The starting design is a helical minibinder of 94 residues, and it lays its second and third helices against its target, a sugar metabolism transcriptional regulator from Pseudomonadota.

The target's sequence: MILSELTGYLAEHGRVALKDLSYRFDASPDALRGMLATLERKGRIRRVEGGAACAATCSKCDPDAMETYEWLGQARPDADPSP

The binder's starting sequence: SRRRRRRRIVRALRRLIRRVRRLLRRFRREGDKEILYEIIDELSDALFEYVEDDEELNYLLRMAWEYKAEGDVRGILRTIRRIIRRLREIIRAN

A model of the two together, with the target as the first chain:
């Protein structure tokens, strides 16, 4: 459920900050990192250091605070959608 | 065939349970929390691949990650035992 929902959300939005995922799924960032690591090991996403949105003059841009995950385009297979 | 796929899943889940139990024995000897984290990773990888639609397993896996985030070793252990129990039920049903 949660892993399938994460997969669908990332596939829909392409690139999402960890903070936004934490709010969307009501889960701690550390718990999400574990679940996202599963998707990463399966080749579905990659972690992106530093958010591109943090290009402003603000010195508050912390790369860890802007931790972002990118969907790698491995869409759900159409060939065999159910057992 | 569906029968071949079911047999592969059952074998994989049995191997997963054996590996988790070995890691738990190692944890009991060594007390290293990193062993518990390895178990959670192994479970997450296998369950995503083989049993992605089981509501109970998905809930338990999320609980394990939340207990890890809290540093709650007892919570992790209890949750791993519940996962093993559910895996055995799935194996028996197939």
């Amino acid at each position: 459920m949660i892993l399938s929902e994460l997969t669908g959300y990332l596939a829909e939005h392409g690139r999402v900050a960890l903070k936004d995922l934490s709010y969307r799924f009501d889960a701690s960032p550390d718990a999400l990192r574990g679940m996202l690591a599963t998707l990463e090991r399966k080749g579905r996403i990659r972690r992106v250091e530093g958010g591109a949105a943090c290009a402003a003059t603000c010195s508050k841009c912390d790369p860890d605070a802007m931790e972002t995950y990118e969907w790698l385009g491995q869409a759900r297979p159409d060939a065999d959608p159910s057992p | 065939s569906r029968r071949r796929r079911r047999r592969r899943i059952v074998r994989a889940l049995r191997r997963l349970i054996r590996r988790v139990r070995r890691l738990l024995r190692r944890f009991r000897r060594e007390g290293d929390k990193e062993i518990l984290y390895e178990i959670i990773d192994e479970l997450s990888d296998a369950l995503f691949e083989y049993v992605e639609d089981d509501e109970e397993l998905n809930y338990l896996l999320r609980m394990a990650w939340e207990y890890k985030a809290e540093g709650d070793v007892r919570g992790i252990l209890r949750t791993i035992r519940r996962i093993i129990r559910r895996l055995r039920e799935i194996i028996r049903a197939n």

On the binder's second helix, Asp41, Asp45 and Glu49 form salt bridges with the target's Arg41 and Lys42, while the binder's Ser44 and Phe48 meet the surface around target Thr38. On the third helix, Asn58, Arg62, Trp65 and Glu66 reach the target's Met1 and its stretch from Phe25 to Met35. Every structure and every change in binding here is computed, and none is measured. Each trial is compared with the reference, meaning the best design so far.

The first trial is F48Y+N58D. Phe48 rests against the target's Leu3, Thr38, Leu39, Lys42 and Arg44, and the binder's Asn58 hydrogen-bonds to the backbone of target Met1. Would this variant bind more weakly than the starting design, or more strongly? More strongly, the prediction says, and it becomes the reference. Tyr48 keeps most of the ring's contacts and hydrogen-bonds to target Arg44. Asp58 bonds to the backbone of target Ile2, a residue the binder's Arg62 now touches too. Either mutation, or both, could account for the gain.

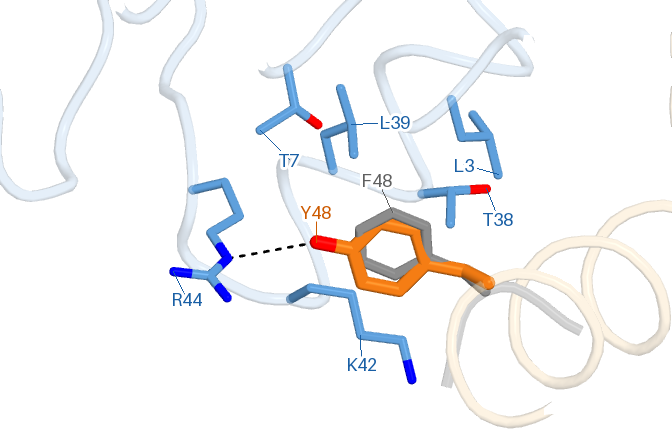
F48Y, with the old side chain gray, the new one orange, and target Leu3, Thr7, Thr38, Leu39, Lys42 and Arg44 blue. Dashes in these pictures mark polar contacts in a single prediction; the text counts only contacts that most of the models share.

Y48R replaces that tyrosine, with its packed ring and hydrogen bond, by arginine. Is binding lost? Yes, predicted binding declines steeply, and the reference stays. The variant has no reliable pose to inspect, but a positive charge is plausibly unwelcome beside the target's leucines, Lys42 and Arg44.

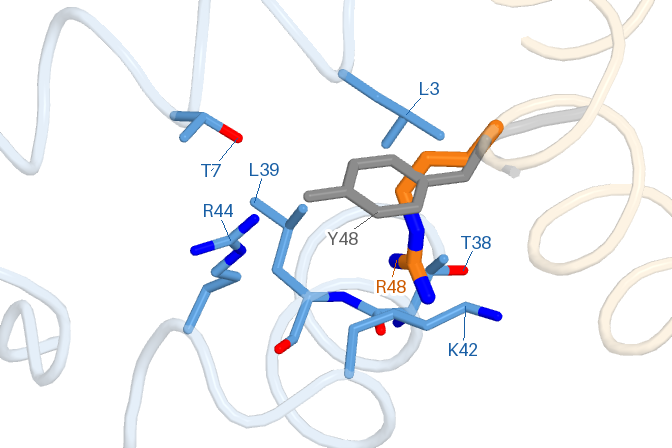
Y48R overlaid on the reference pose, near target Leu3, Thr38, Leu39, Lys42 and Arg44.

Ser44 hydrogen-bonds to target Thr38, and the binder's Leu47 grazes target Met1. What is the outcome of S44I+L47I? A large reduction in predicted binding, with no dependable placement of the binder. Isoleucine at 44 removes a hydroxyl and adds bulk, which may crowd the threonine, though the mutation at 47 could share the blame.

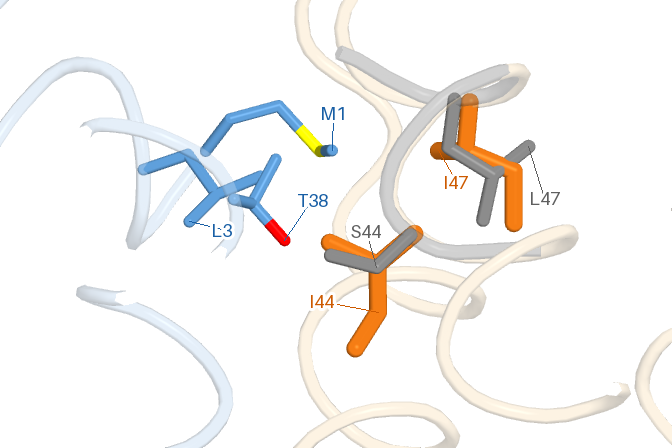
S44I+L47I overlaid on the reference pose, with target Met1, Leu3 and Thr38.

S44K+Y48E puts charges in place of the residues that hydrogen-bond to target Thr38 and Arg44. Should we expect weaker binding, or stronger? Much weaker, most likely. No trustworthy pose emerges, so we can only infer that long charged side chains substitute poorly for a compact serine and an aromatic ring.

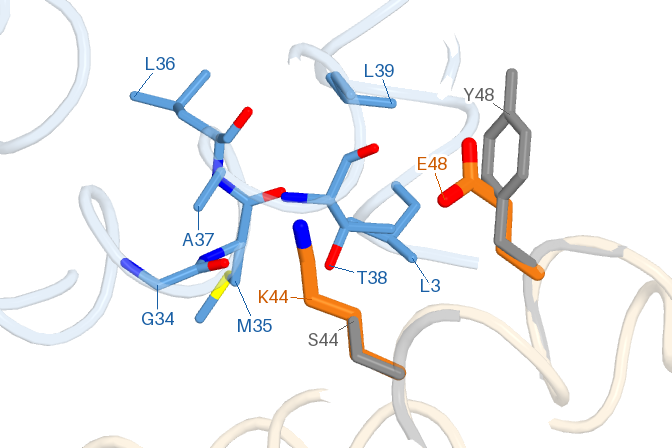
S44K+Y48E overlaid on the reference pose, with target Leu3 and Gly34 through Leu39.

On the third helix, Trp65 lies over the target's Ala31, Gly34 and Met35. Is binding lost with W65F? No, a large gain is predicted, and this variant becomes the reference. Phe65 covers the same residues, while the binder's Leu61 gains contact with target Leu3 and its Arg62 leaves target Met35. The smaller ring may let the helix settle more snugly against this surface.

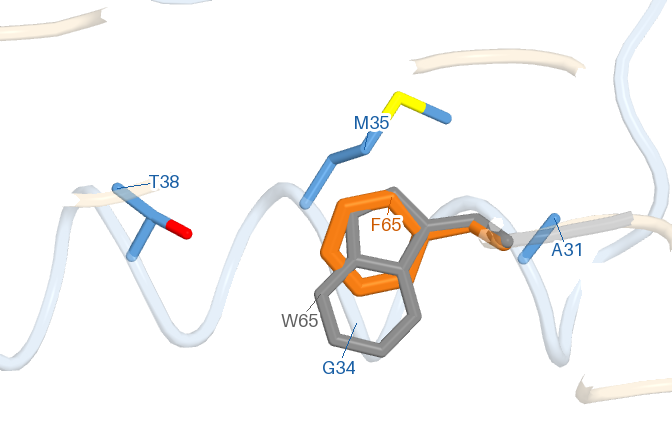
W65F, the old binder overlaid on the new pose, with target Ala31, Gly34, Met35 and Thr38.

Y48E+E52D changes the tyrosine lodged between target Leu3 and Lys42, along with a loop glutamate that skims target Met1. What happens to binding? A large predicted reduction. Glu48 still touches target Leu3 and forms a salt bridge with target Lys42, while Asp52 has no lasting partner. However, binder positions 44 and 48 both lose target Thr38, suggesting that a charge pair cannot replace the ring's broad packing.

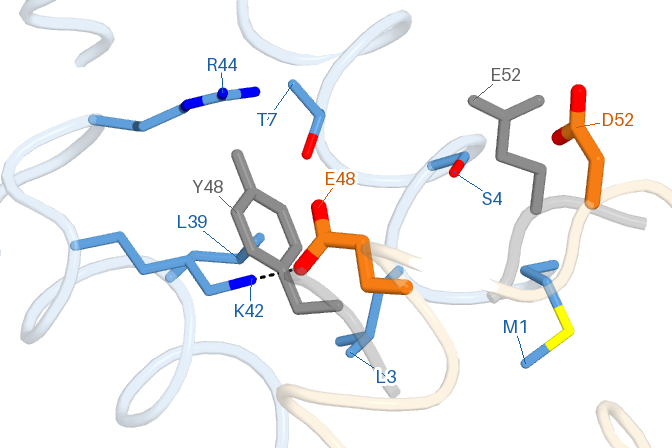
Y48E+E52D with target Met1, Leu3, Leu39, Lys42 and Arg44.

The binder's Asp45 and Glu49 pair with target Arg41 and Lys42, respectively. Would D45E+E49M bind more weakly than the reference, or more strongly? More weakly, by prediction. Glu45 keeps its charge but only brushes the target, and Met49 touches the lysine without being able to pair with it. Losing these salt bridges is the likely cost, although their shares cannot be separated.

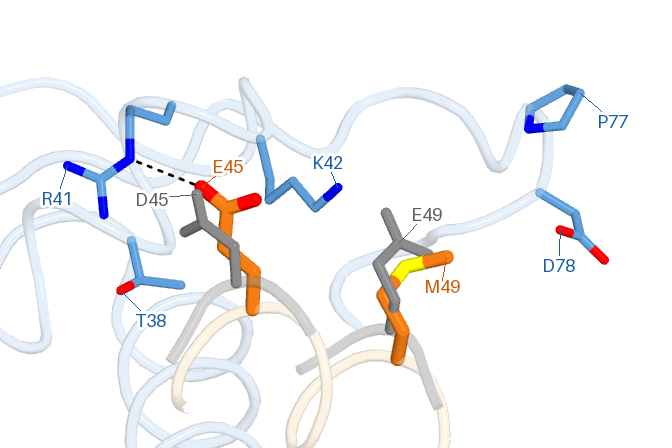
D45E+E49M with target Thr38, Arg41 and Lys42.

Glu34, earlier on the binder's second helix, makes no consistent contact with the target. Does E34A cost any binding? No, predicted binding is preserved, and the reference is unchanged. Alanine finds no partner either, as befits a position outside the interface.

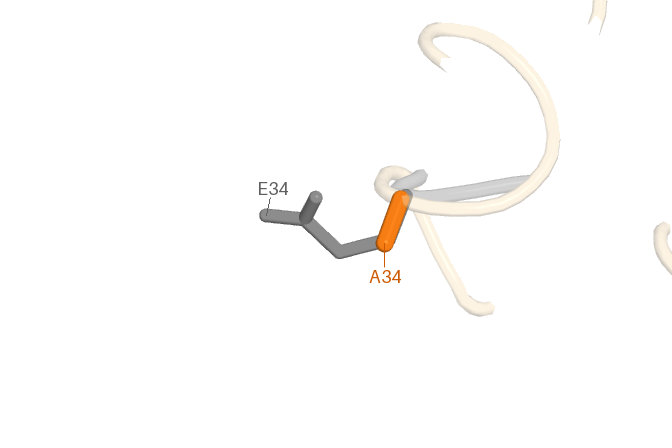
E34A, with no target residue near enough to draw.

E49R reverses the charge of the glutamate paired with target Lys42. What is the result? A reduction in predicted binding. Arg49 hardly reaches the lysine, and the binder's Arg62 loses its hydrogen bond to the backbone of target Phe25. Repulsion between like charges is a reasonable explanation for the local change.

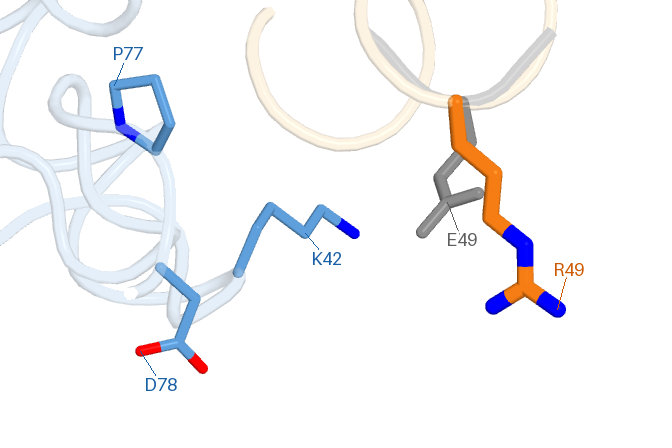
E49R with target Lys42, Pro77 and Asp78.

D41N+E49D neutralizes the partner of target Arg41 and shortens the partner of target Lys42. Is the modelled binding weaker, or stronger? Probably neither; it is roughly equal, and the reference stands. Asn41 leans on the arginine without a salt bridge, Asp49 still pairs with the lysine, and Tyr48 slips off target Thr38. The charge at 41 appears dispensable.

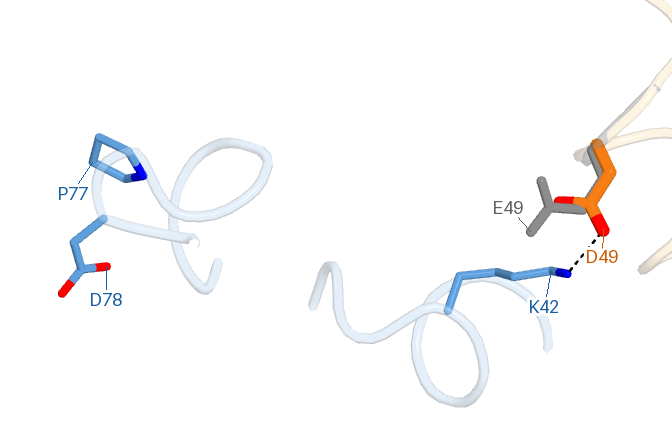
E49D from this pair, with target Lys42, Pro77 and Asp78.

Asp54, in a binder loop, makes only glancing contact with target Met1. Is binding lost with D54I? Yes, it is predicted to decline. Ile54 touches the methionine just as lightly, so the contacts do not explain the result.

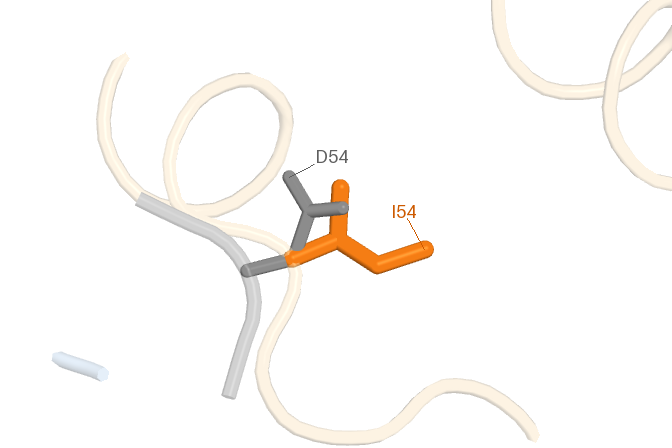
D54I, with no target residue close enough to show.

Phe65 covers target Ala31, Gly34 and Met35, while the binder's Glu66 hydrogen-bonds to both the backbone and side chain of target Ser28. What comes of F65I+E66Y? A large predicted loss of binding, and no credible pose. Trading a flat ring for a branched side chain may spoil the fit, and tyrosine may fail to reproduce the glutamate's bonds; either could suffice.

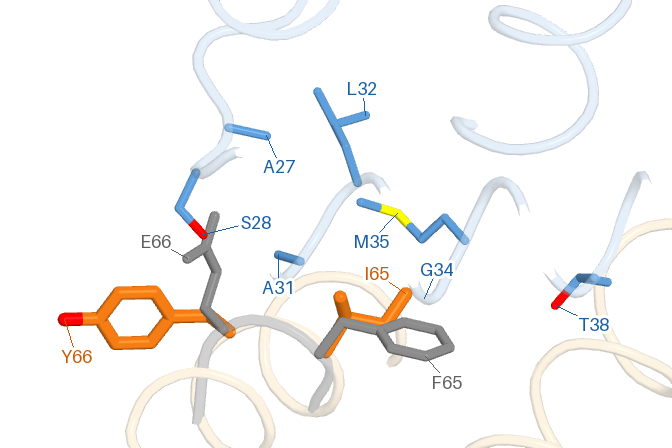
F65I+E66Y overlaid on the reference pose, with target Ser28, Ala31, Gly34 and Met35.

Now take E49D alone, shortening the acid that pairs with target Lys42. Would binding weaken or strengthen? Probably neither; the prediction is about level, so Glu49 stays. Asp49 keeps the salt bridge, though Tyr48 again loses target Thr38. Set beside the methionine and arginine variants, this suggests that charge matters more than length here.

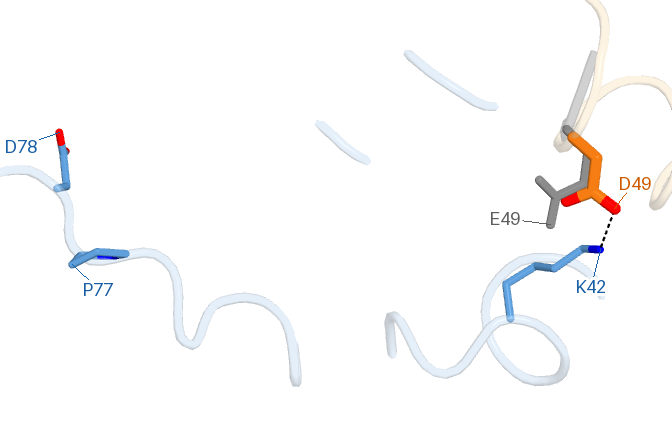
E49D alone, with target Lys42, Pro77 and Asp78.

The binder's Leu61 sits against target Leu3. Does binding suffer with L61K? Yes, predicted binding falls sharply. The binder cannot be placed with confidence, but burying a charged amine against a leucine would probably be costly.

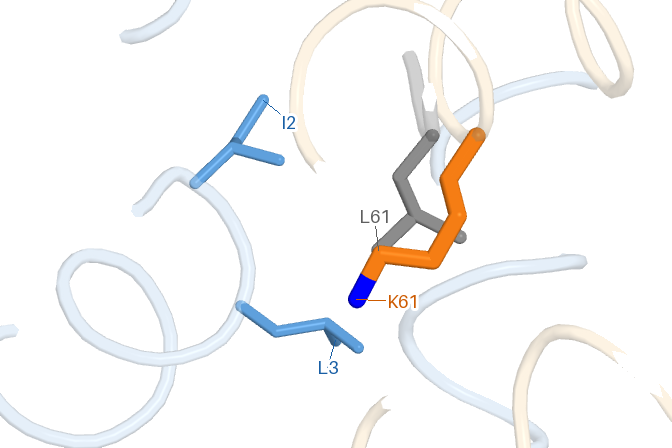
L61K with target Ile2 and Leu3.

L61I+A69I reshapes that same neighbor of target Leu3 and enlarges an alanine resting on target Asp30. What is the binding outcome? A large predicted reduction. Ile61 loses target Leu3 and merely grazes target Ile2, while Ile69 touches target Asp30 and Ala31. Branching near the backbone may deny position 61 its reach, or extra bulk at 69 may prop the helix away.

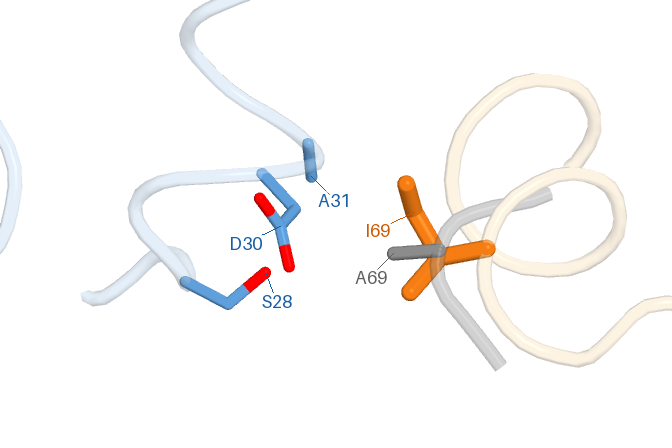
A69I with target Ser28, Asp30 and Ala31.

Neither Arg4 on the binder's first helix nor Ala64 on its third holds a steady contact with the target. Would R4E+A64L bind more weakly, or more strongly? About equally, by prediction, and neither mutation is kept. The new side chains also stay clear of the target, which probably explains the indifference.

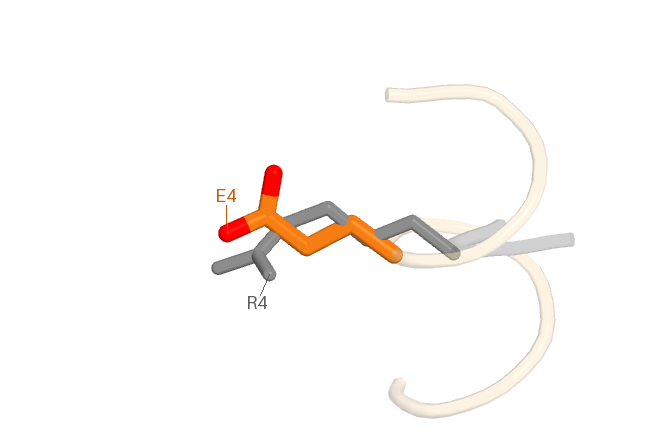
R4E, with no target residue within drawing distance.

F65L puts leucine in place of the ring over target Ala31, Gly34 and Met35. Is binding lost? Yes, the predicted decline is large. Leu65 touches the same residues, and the binder's Arg62 regains target Asp26 and Met35, but Leu61 and Ala69 lose their hold on target Leu3 and Asp30. Since tryptophan also lacks the accompanying Leu61 contact, phenylalanine's size and shape seem to seat the whole helix.

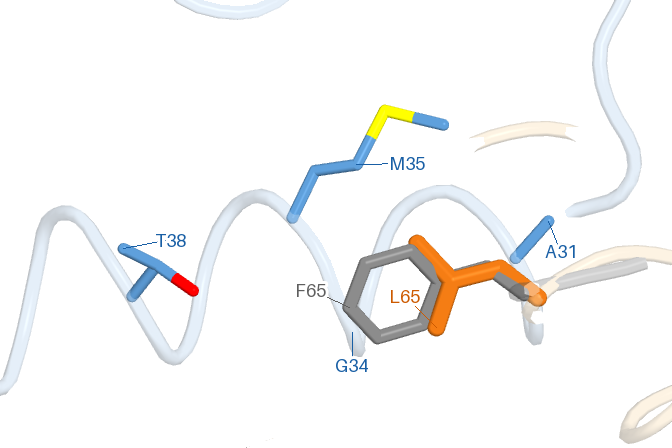
F65L with target Ala31, Gly34, Met35 and Thr38.

Arg8, on the binder's first helix, has no regular partner on the target. What does R8N do to binding? No meaningful shift is predicted, and the reference remains. Asn8 is equally unengaged, so the position probably contributes little to the interface.

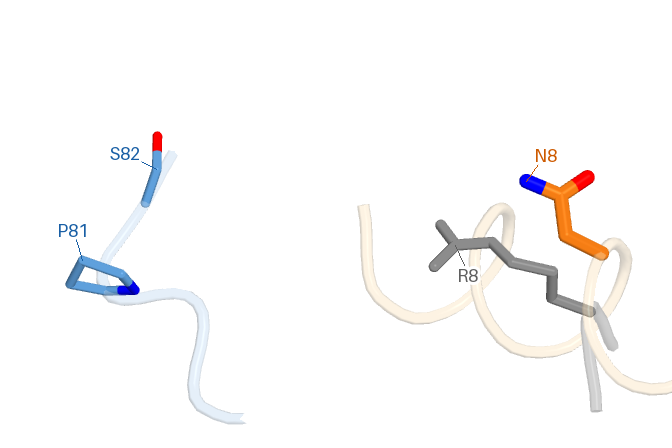
R8N with target Pro81 and Ser82.

D41N alone removes the charge that pairs with target Arg41. Is this variant expected to bind more weakly, or more strongly? Probably neither, and Asp41 is retained. Asn41 gives up the salt bridge but still lies against the arginine, supporting the inference that this bridge adds little.

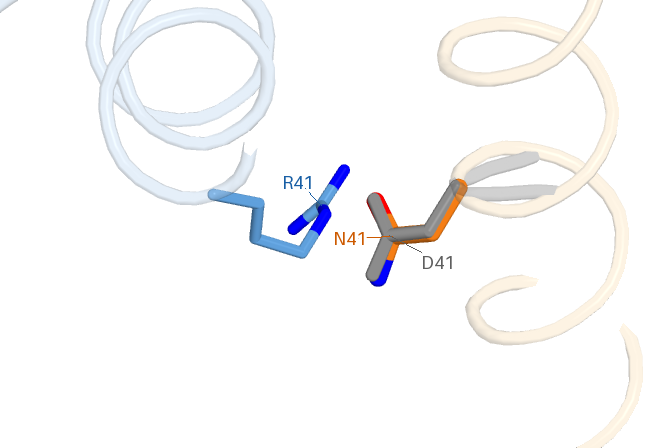
D41N with target Arg41.

The best design overall is F48Y+N58D+W65F, with a confidently modelled interface and far better predicted binding than the start.

Its sequence: SRRRRRRRIVRALRRLIRRVRRLLRRFRREGDKEILYEIIDELSDALYEYVEDDEELDYLLRMAFEYKAEGDVRGILRTIRRIIRRLREIIRAN

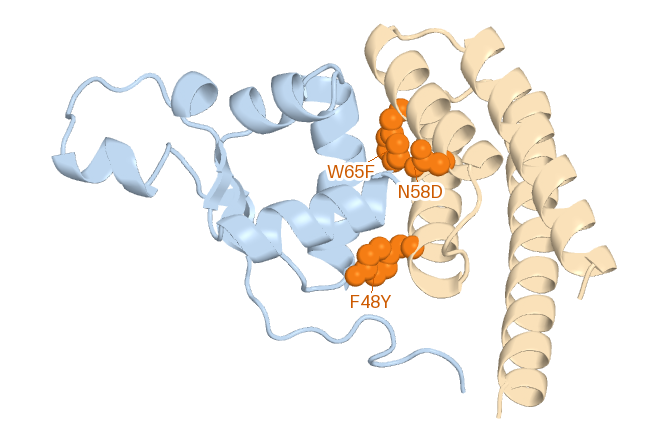
The final complex, with the target pale blue, the binder pale orange, and the side chains changed from the start as orange spheres.

What, then, does this target want from a binder? The predictions favor two aromatic anchors. At binder position 65, phenylalanine suits the target's Ala31, Gly34 and Met35 far better than tryptophan or leucine. At 48, tyrosine spans the target's Leu3, Thr38, Leu39 and Lys42 and hydrogen-bonds to its Arg44, though the gain comes jointly with Asp58, which bonds to the backbone of target Ile2.

Around these anchors, the predictions favor leucine at 61 against target Leu3, an acid of either length at 49 facing target Lys42, and aspartate over isoleucine at 54. They also support keeping the binder's Ser44, Asp45, Leu47, Glu66 and Ala69, although these are changed only in paired mutations. Position 41 tolerates asparagine, and the mutations at 4, 8, 34 and 64 make little difference. What they disfavor is a charged side chain at 48, a positive one at 49 or 61, and an aliphatic replacement for the ring at 65.